# Nanobody variants against a bacterial BrnT family toxin

The target is a bacterial BrnT family toxin, the toxic partner of a toxin–antitoxin pair. The site spans a largely hydrophobic patch of β-strands, the neighbouring acidic loops and the C-terminal tail.

Target sequence: MAITYDFAKSVKNVDQRGLSFGLVHRFDWDSALILVDNRREYNEARYQALGTIENRLHMLVFTMRGDDIRVISLRKANGREKARYEEARPRID

Starting nanobody sequence: EVQLLESGGGLVQPGGSLRLSCAASGFNFRLFFMSWVRQAPGKGPEWVSGITPRDGTTYYAASVKGRFTISRDNSKNTLYLQMNSLRAEDTAVYYCARSGVATRSPDLEPRGQGTLVTVSS

Predicted starting complex, target first:
């Protein structure tokens, strides 16, 4: 599973948020909350994922290109999203 | 289009075994927590087992722990449930379900059409 993205958008994200899209290589998919936004489109569905990178919760927006992830945006999660993340994860020992 | 197709159900005597399979297509199977959920006739759905997408950590309802084994093959987009020591109480339609989060919830979407398991002496 490769991580792909628009380099110029990644550079802008570093300028605006201090976050390279390359950080998605460290995203914890096993503990993530993944939301599928639309049922209207097969291959163009956008996914939102709340998951950790280096123990900090992030909001990742991405699409799938075959088996590869195409990063659209990456930012730190806000307080509402952190609460949503914790509430959506019932205890699994 | 998301498709989940369960198979492997049937009639079996108490103490017997069955192996269920779920073929997934139309989404990136390897990103999602996957579960088995069952629904006995006239009852609400019951979460049975789940497995994480990458490291394959497994979870079980107390009623099946030690008897059932969930597994996945991400290269084949397939989820499995090995059911041993079957009991009459295990009689149900078994559904494969996708979840966006690790969860023990039986209210999962999308899910397949199910495969019937009947345990009868």

All structures and effects on binding described here come from a predictive model, not from laboratory measurement. Numbering runs sequentially along each chain, without an antibody scheme. Every substitution is made in the nanobody's binding loops (CDR1 to CDR3), and each round is compared with the working design, the best variant so far.

## Round 1: Asn28Arg and Gly100Arg

Asn28 in CDR1 rests against target Met64 and hydrogen-bonds to the backbone of target Gly66. Gly100 in CDR3 pairs backbone to backbone with target Ile34. With arginine at both positions, the variant ranks far lower and is set aside.

Neither arginine can be placed reliably. A long side chain at 100 may obstruct the backbone pairing, but either substitution could be responsible.

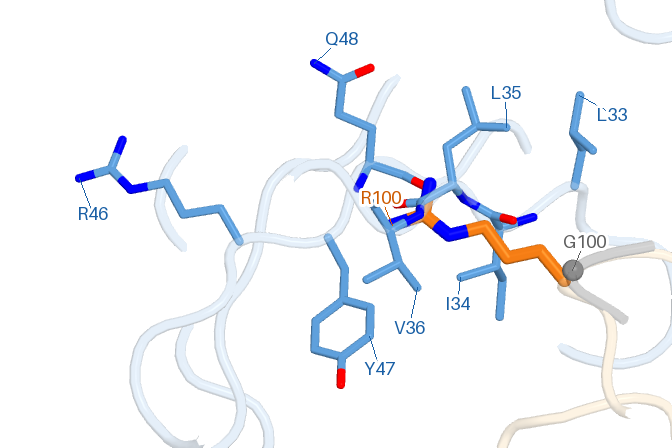
Gly100Arg, with the variant overlaid on the earlier pose near target Leu33, Ile34 and Tyr47; the old residue is gray, the new one orange and the target blue. The close-ups each come from a single predicted structure, whose polar contacts are dashed; some don't hold up in repeat predictions, and the text doesn't count them.

## Round 2: Arg30Tyr

Arg30 in CDR1 touches target Met1 and Asp67, forming a salt bridge with the aspartate and a hydrogen bond to its backbone. Tyrosine is predicted to be tolerated, with no clear gain, so arginine stays.

Tyr30 loses the salt bridge, keeps the other contacts and adds target Met64, while binder Leu31 leaves target Met1. A positive charge seems dispensable here.

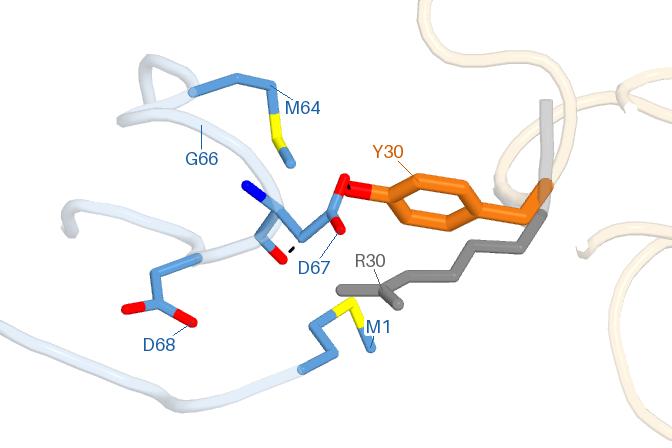
Arg30Tyr beside target Met1, Met64 and Asp67.

## Round 3: Pro53His

Pro53 in CDR2 lies against target Asp30. The histidine variant ranks lower and is dropped.

Its pose is too uncertain for contacts to explain the result. Histidine may be too bulky, or the loop may depend on proline's restricted backbone.

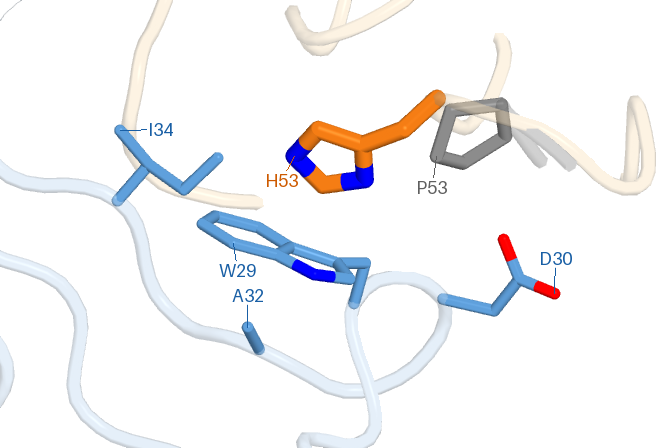
Pro53His with target Trp29, Asp30 and Ile34.

## Round 4: Thr52Asn

Thr52, also in CDR2, contacts the same target Asp30. Asparagine is predicted to be severely damaging, and threonine remains.

No dependable pose emerges. One possibility is that the longer amide fits poorly where a compact, β-branched side chain sits.

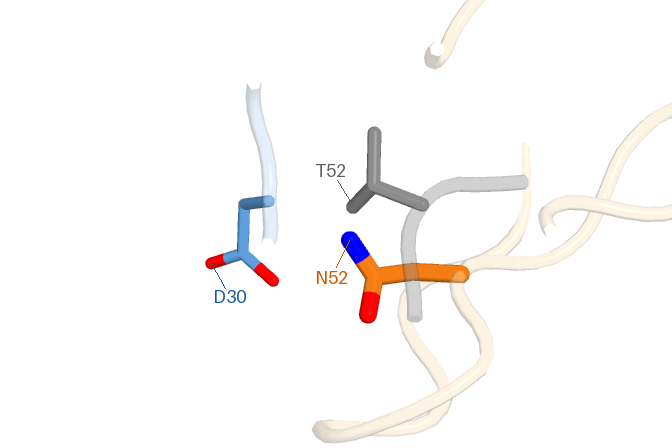
Thr52Asn next to target Asp30.

## Round 5: Arg30His and Val101Tyr

Arg30 touches target Met1 and holds target Asp67 by its salt bridge and hydrogen bond. Val101 in CDR3 sits against target Leu33, Ala88 and Arg89. Together the substitutions rank higher, and both enter the working design.

His30 retains only packing with target Asp67, and Tyr101 touches target Leu33 and Ala88. Elsewhere, binder Thr52 gains a hydrogen bond to target Asp30. The benefit may reflect a small shift in how the nanobody sits, but cannot be assigned to either substitution.

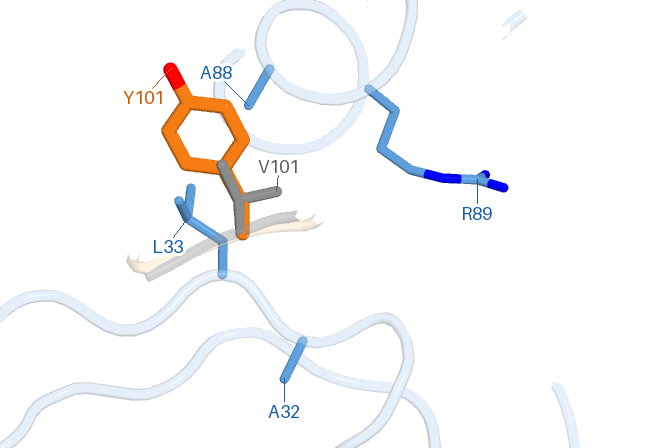
Val101Tyr among target Leu33, Ala88 and Arg89.

## Round 6: Thr52Ser

Thr52 now both touches and hydrogen-bonds to target Asp30. Serine, which keeps the hydroxyl but lacks the methyl group, ranks lower and is not adopted.

Ser52 makes the same contacts, so they do not explain the drop. Threonine's methyl may help orient the hydroxyl or support the loop.

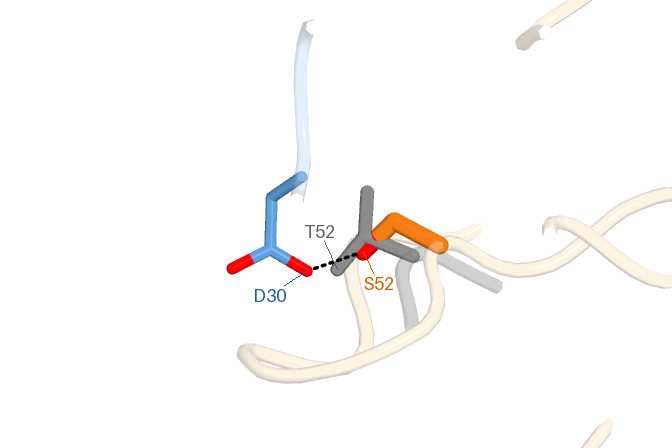
Thr52Ser beside target Asp30.

## Round 7: Asp55Arg

Asp55 in CDR2 lies against target Asp30 and hydrogen-bonds to it through its own backbone, bringing like charges close. Arginine is predicted to be advantageous and is carried forward.

Arg55 preserves the packing and backbone bond and adds salt bridges to target Asp28 and Asp30. Replacing repulsion with attraction at this acidic loop is the likely reason.

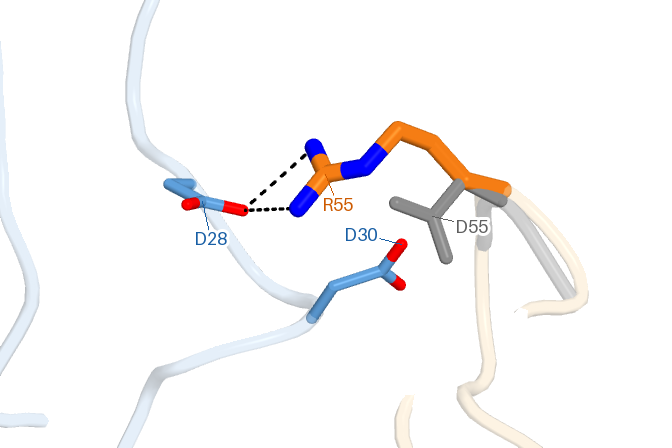
Asp55Arg with target Asp28 and Asp30.

## Round 8: Leu31Trp

Leu31 in CDR1 occupies a hydrophobic patch formed by target Met1, Trp29, Phe62 and Met64. Tryptophan ranks far lower, leaving the working design unchanged.

Trp31 exchanges target Phe62 for Ile69 and keeps the other neighbours. Since the surroundings remain nonpolar, size is a plausible cause: the rigid indole may keep the loop from settling closely.

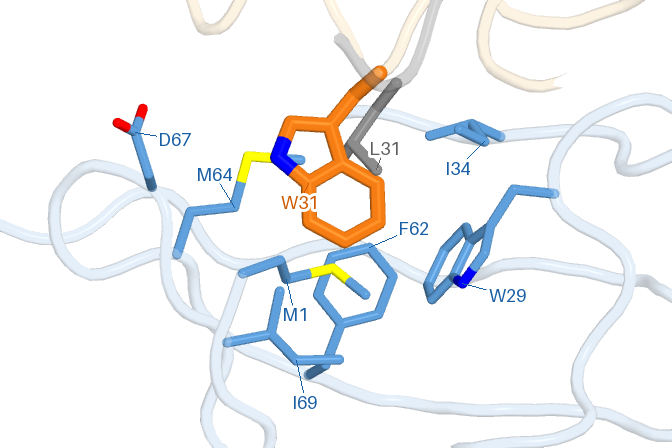
Leu31Trp among target Met1, Trp29, Phe62, Met64 and Ile69.

## Round 9: Asn28Asp and Arg55Gly

Asn28 contacts target Met64 and the Gly66 backbone, while Arg55 bridges target Asp28 and Asp30. The combination is predicted to be damaging, and neither substitution is kept.

Asp28 stays on target Met64 and hydrogen-bonds to target Tyr47, which binder Leu31 and Phe32 also reach. However, binder His30 and Leu31 lose target Met1, and His30 stops packing against target Asp67. Gly55 only grazes target Asp30, although the backbone of binder Gly56 now bonds to it. The missing salt bridges probably matter, but their effect cannot be separated from the CDR1 changes.

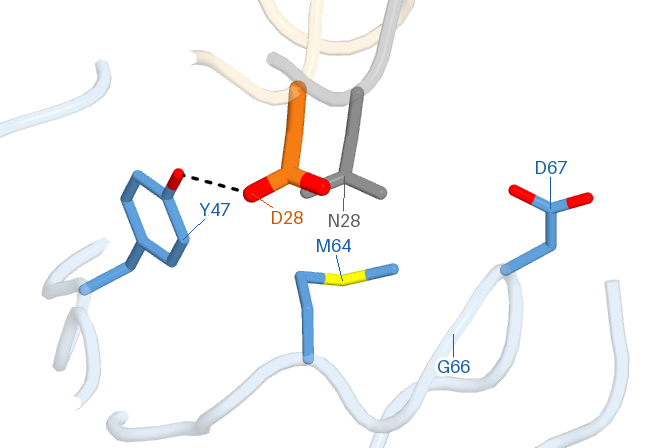
Asn28Asp near target Tyr47, Met64 and Gly66.

## Round 10: His30Arg

In the current working design, His30 touches target Met1 and Asp67 and hydrogen-bonds to the latter's backbone. Restoring arginine leaves the rank about level, so histidine stays.

Arg30 keeps both neighbours and has a salt bridge to target Asp67 in place of the hydrogen bond. The two arrangements appear roughly interchangeable.

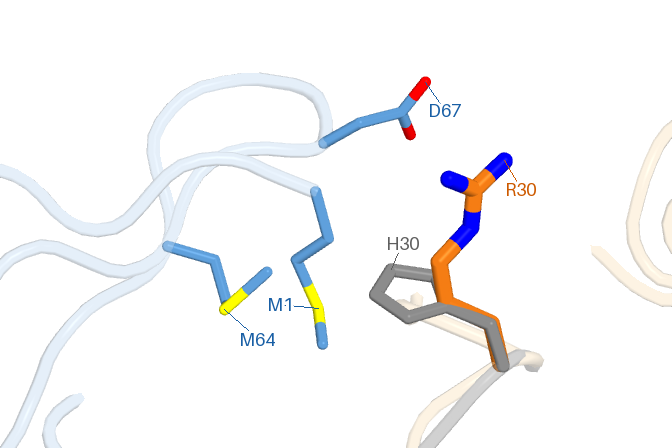
His30Arg beside target Met1, Met64 and Asp67.

## Round 11: Thr103Phe

Thr103 in CDR3 makes only glancing contact with Pro90 and Ile92 in the target's tail. Phenylalanine ranks lower and is discarded.

Phe103 packs against both tail residues, but binder Thr52 loses its hydrogen bond to target Asp30. Accommodating the ring may disturb CDR2 enough to outweigh the added packing.

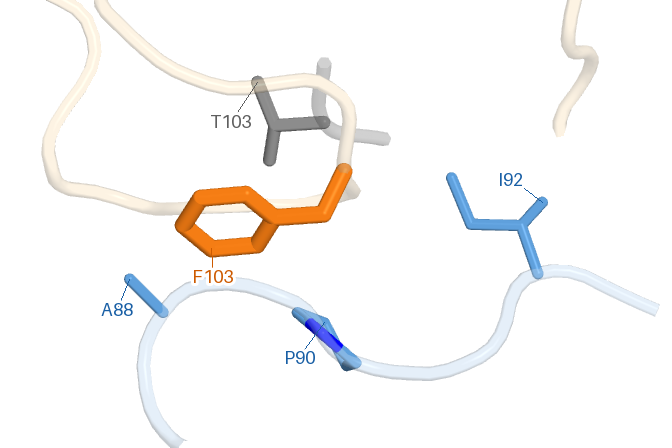
Thr103Phe with target Ala88, Pro90 and Ile92.

## Round 12: Arg104Gly

Arg104 in CDR3 lies along target Ile92 and hydrogen-bonds to its backbone. Removing the side chain is predicted to be damaging, so arginine is retained.

Gly104 has no persistent contact with the target, and the backbone bond between binder Gly100 and target Ile34 also disappears. Glycine probably both releases the tail and loosens CDR3.

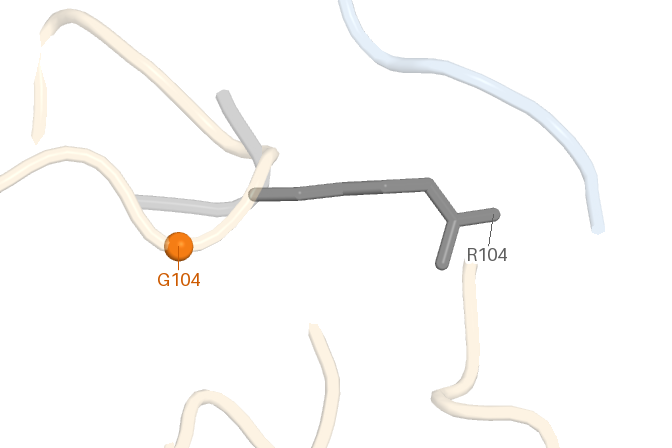
Arg104Gly, with the earlier binder overlaid on the new pose and no target residue near enough to draw.

## Round 13: Tyr101Val

Tyr101 rests on target Leu33 and Ala88. Returning to the starting valine ranks higher, and this variant becomes the working design.

Val101 touches target Leu33 and Arg89, while binder His30 and Leu31 lose target Met1. A compact side chain may fit better between the target's strand and tail. Neither substitution from round 5 shows a benefit when reversed alone in these later designs, so that gain may have depended on its sequence context.

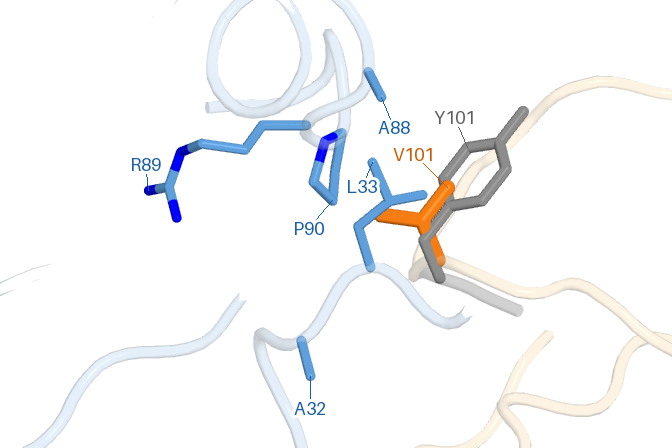
Tyr101Val among target Leu33, Ala88 and Arg89.

## Round 14: Asn28Thr and Thr52Ser

Asn28 still contacts target Met64 and the Gly66 backbone, and Thr52 touches and hydrogen-bonds to target Asp30. This pair ranks far lower and is set aside.

Thr28 merely brushes target Met64, Gly66 and Asp67. Ser52 touches target Asp30 without the hydrogen bond, and binder His30 no longer packs against target Asp67. Serine alone ranks lower in round 6, so it probably contributes, and a looser CDR1 may add to the cost.

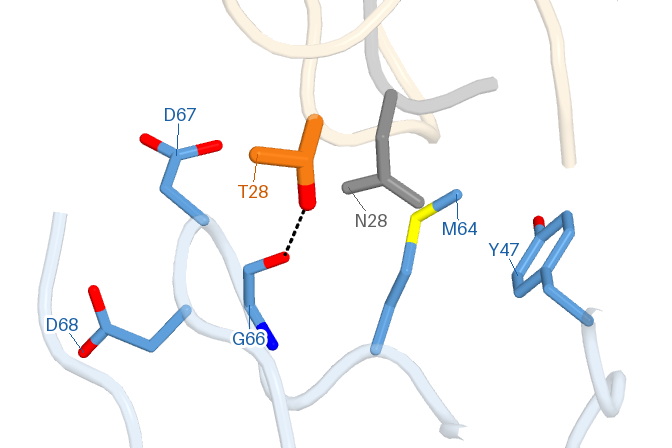
Asn28Thr near target Met64, Gly66 and Asp67.

## Round 15: Asn28Pro

Asn28, with its target Met64 contact and hydrogen bond to target Gly66, is now replaced on its own. Proline is predicted to be strongly advantageous and joins the working design.

Pro28 gives up the hydrogen bond and nestles against target Tyr47 and Met64. Binder His30 and Leu31 regain target Met1, and Leu31 also reaches target Ile69. The nonpolar ring likely suits this surface while holding CDR1 in a shape that helps its neighbours pack.

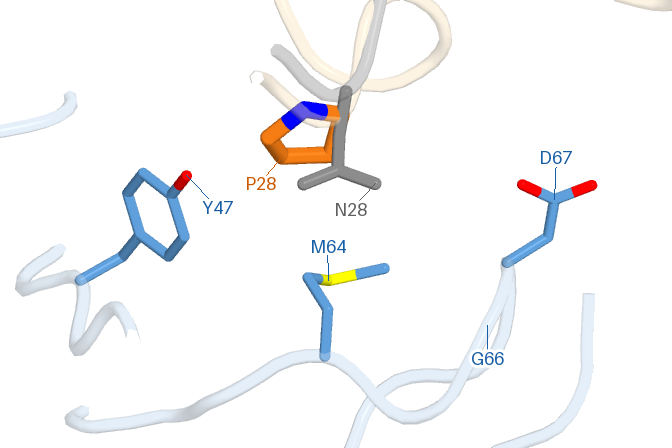
Asn28Pro near target Tyr47, Met64 and Gly66.

## Round 16: Leu31Val

Leu31 now contacts target Met1, Trp29, Phe62 and Ile69. The shorter valine is predicted to be tolerated, ranking about the same, and leucine stays.

Val31 keeps only target Trp29 and Ile69. Binder His30 shifts its packing from target Asp67 to Ile69, binder Val101 gains target Pro90, and binder Arg54 loses target Met1. Contact with target Phe62 thus seems optional, which supports excess bulk as the explanation for tryptophan in round 8.

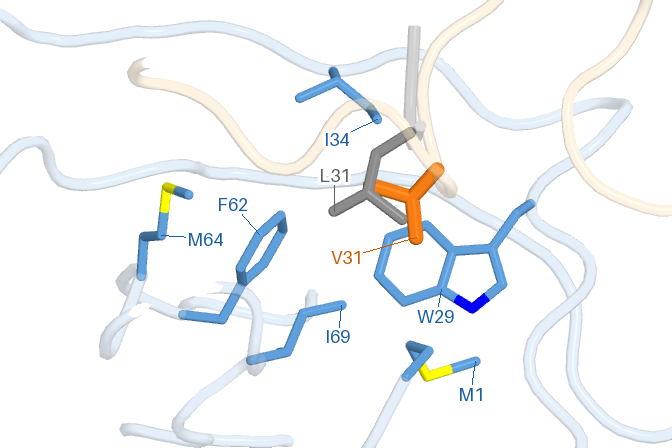
Leu31Val among target Met1, Trp29, Phe62 and Ile69.

## Round 17: Pro53Tyr

Pro53 sits against target Trp29 and Asp30. With tyrosine the design ranks far lower, so proline is kept.

Tyr53 touches target Met1 and Trp29, and its backbone bonds to target Asp30. Meanwhile binder Thr52 loses all contact with that aspartate, and binder His30 loses its bond to the target Asp67 backbone. As may happen with histidine, a large aromatic ring in place of proline appears to unsettle CDR2.

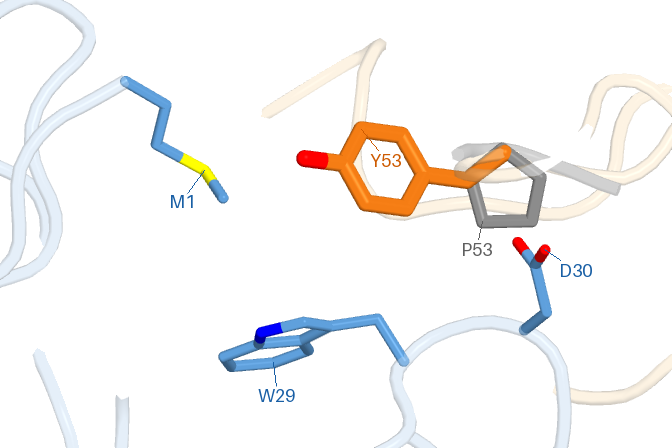
Pro53Tyr with target Met1, Trp29 and Asp30.

## The resulting design

The best design overall is the one from round 15. It ranks far higher than the start and differs from it by Asn28Pro, Arg30His and Asp55Arg, and its interface is predicted with confidence.

Final sequence: EVQLLESGGGLVQPGGSLRLSCAASGFPFHLFFMSWVRQAPGKGPEWVSGITPRRGTTYYAASVKGRFTISRDNSKNTLYLQMNSLRAEDTAVYYCARSGVATRSPDLEPRGQGTLVTVSS

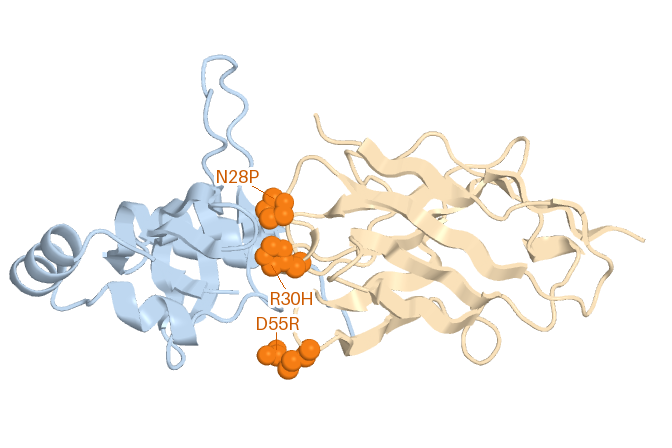
The final complex, with the target pale blue, the nanobody pale orange and the side chains that differ from the start as orange spheres.

## What this target wants from a binder

In CDR1, the predictions favor compact nonpolar side chains at 28 and 31: proline against target Tyr47 and Met64, and leucine or valine against target Trp29 and Ile69. Binder Phe32, never varied, covers target Ile34 and Tyr47. Position 30 is permissive, accepting histidine, arginine or tyrosine.

In CDR2, they favor a closely fitted loop around target Asp30. Thr52 supplies a hydroxyl, Pro53 a small rigid ring, and positions 54 and 55 backbone hydrogen bonds. Arginine at 55 complements target Asp28 and Asp30.

In CDR3, they favor valine at 101 against target Leu33 and arginine at 104 along target Ile92. Gly100 pairs with the target Ile34 backbone and seems worth preserving, although it is never changed alone.

The predictions argue against tryptophan at binder position 31, aromatic rings at 53 or 103, serine or asparagine at 52, aspartate at 55 and glycine at 104. Overall, they favor side chains that fit their own patch while leaving the contacts of the other loops intact.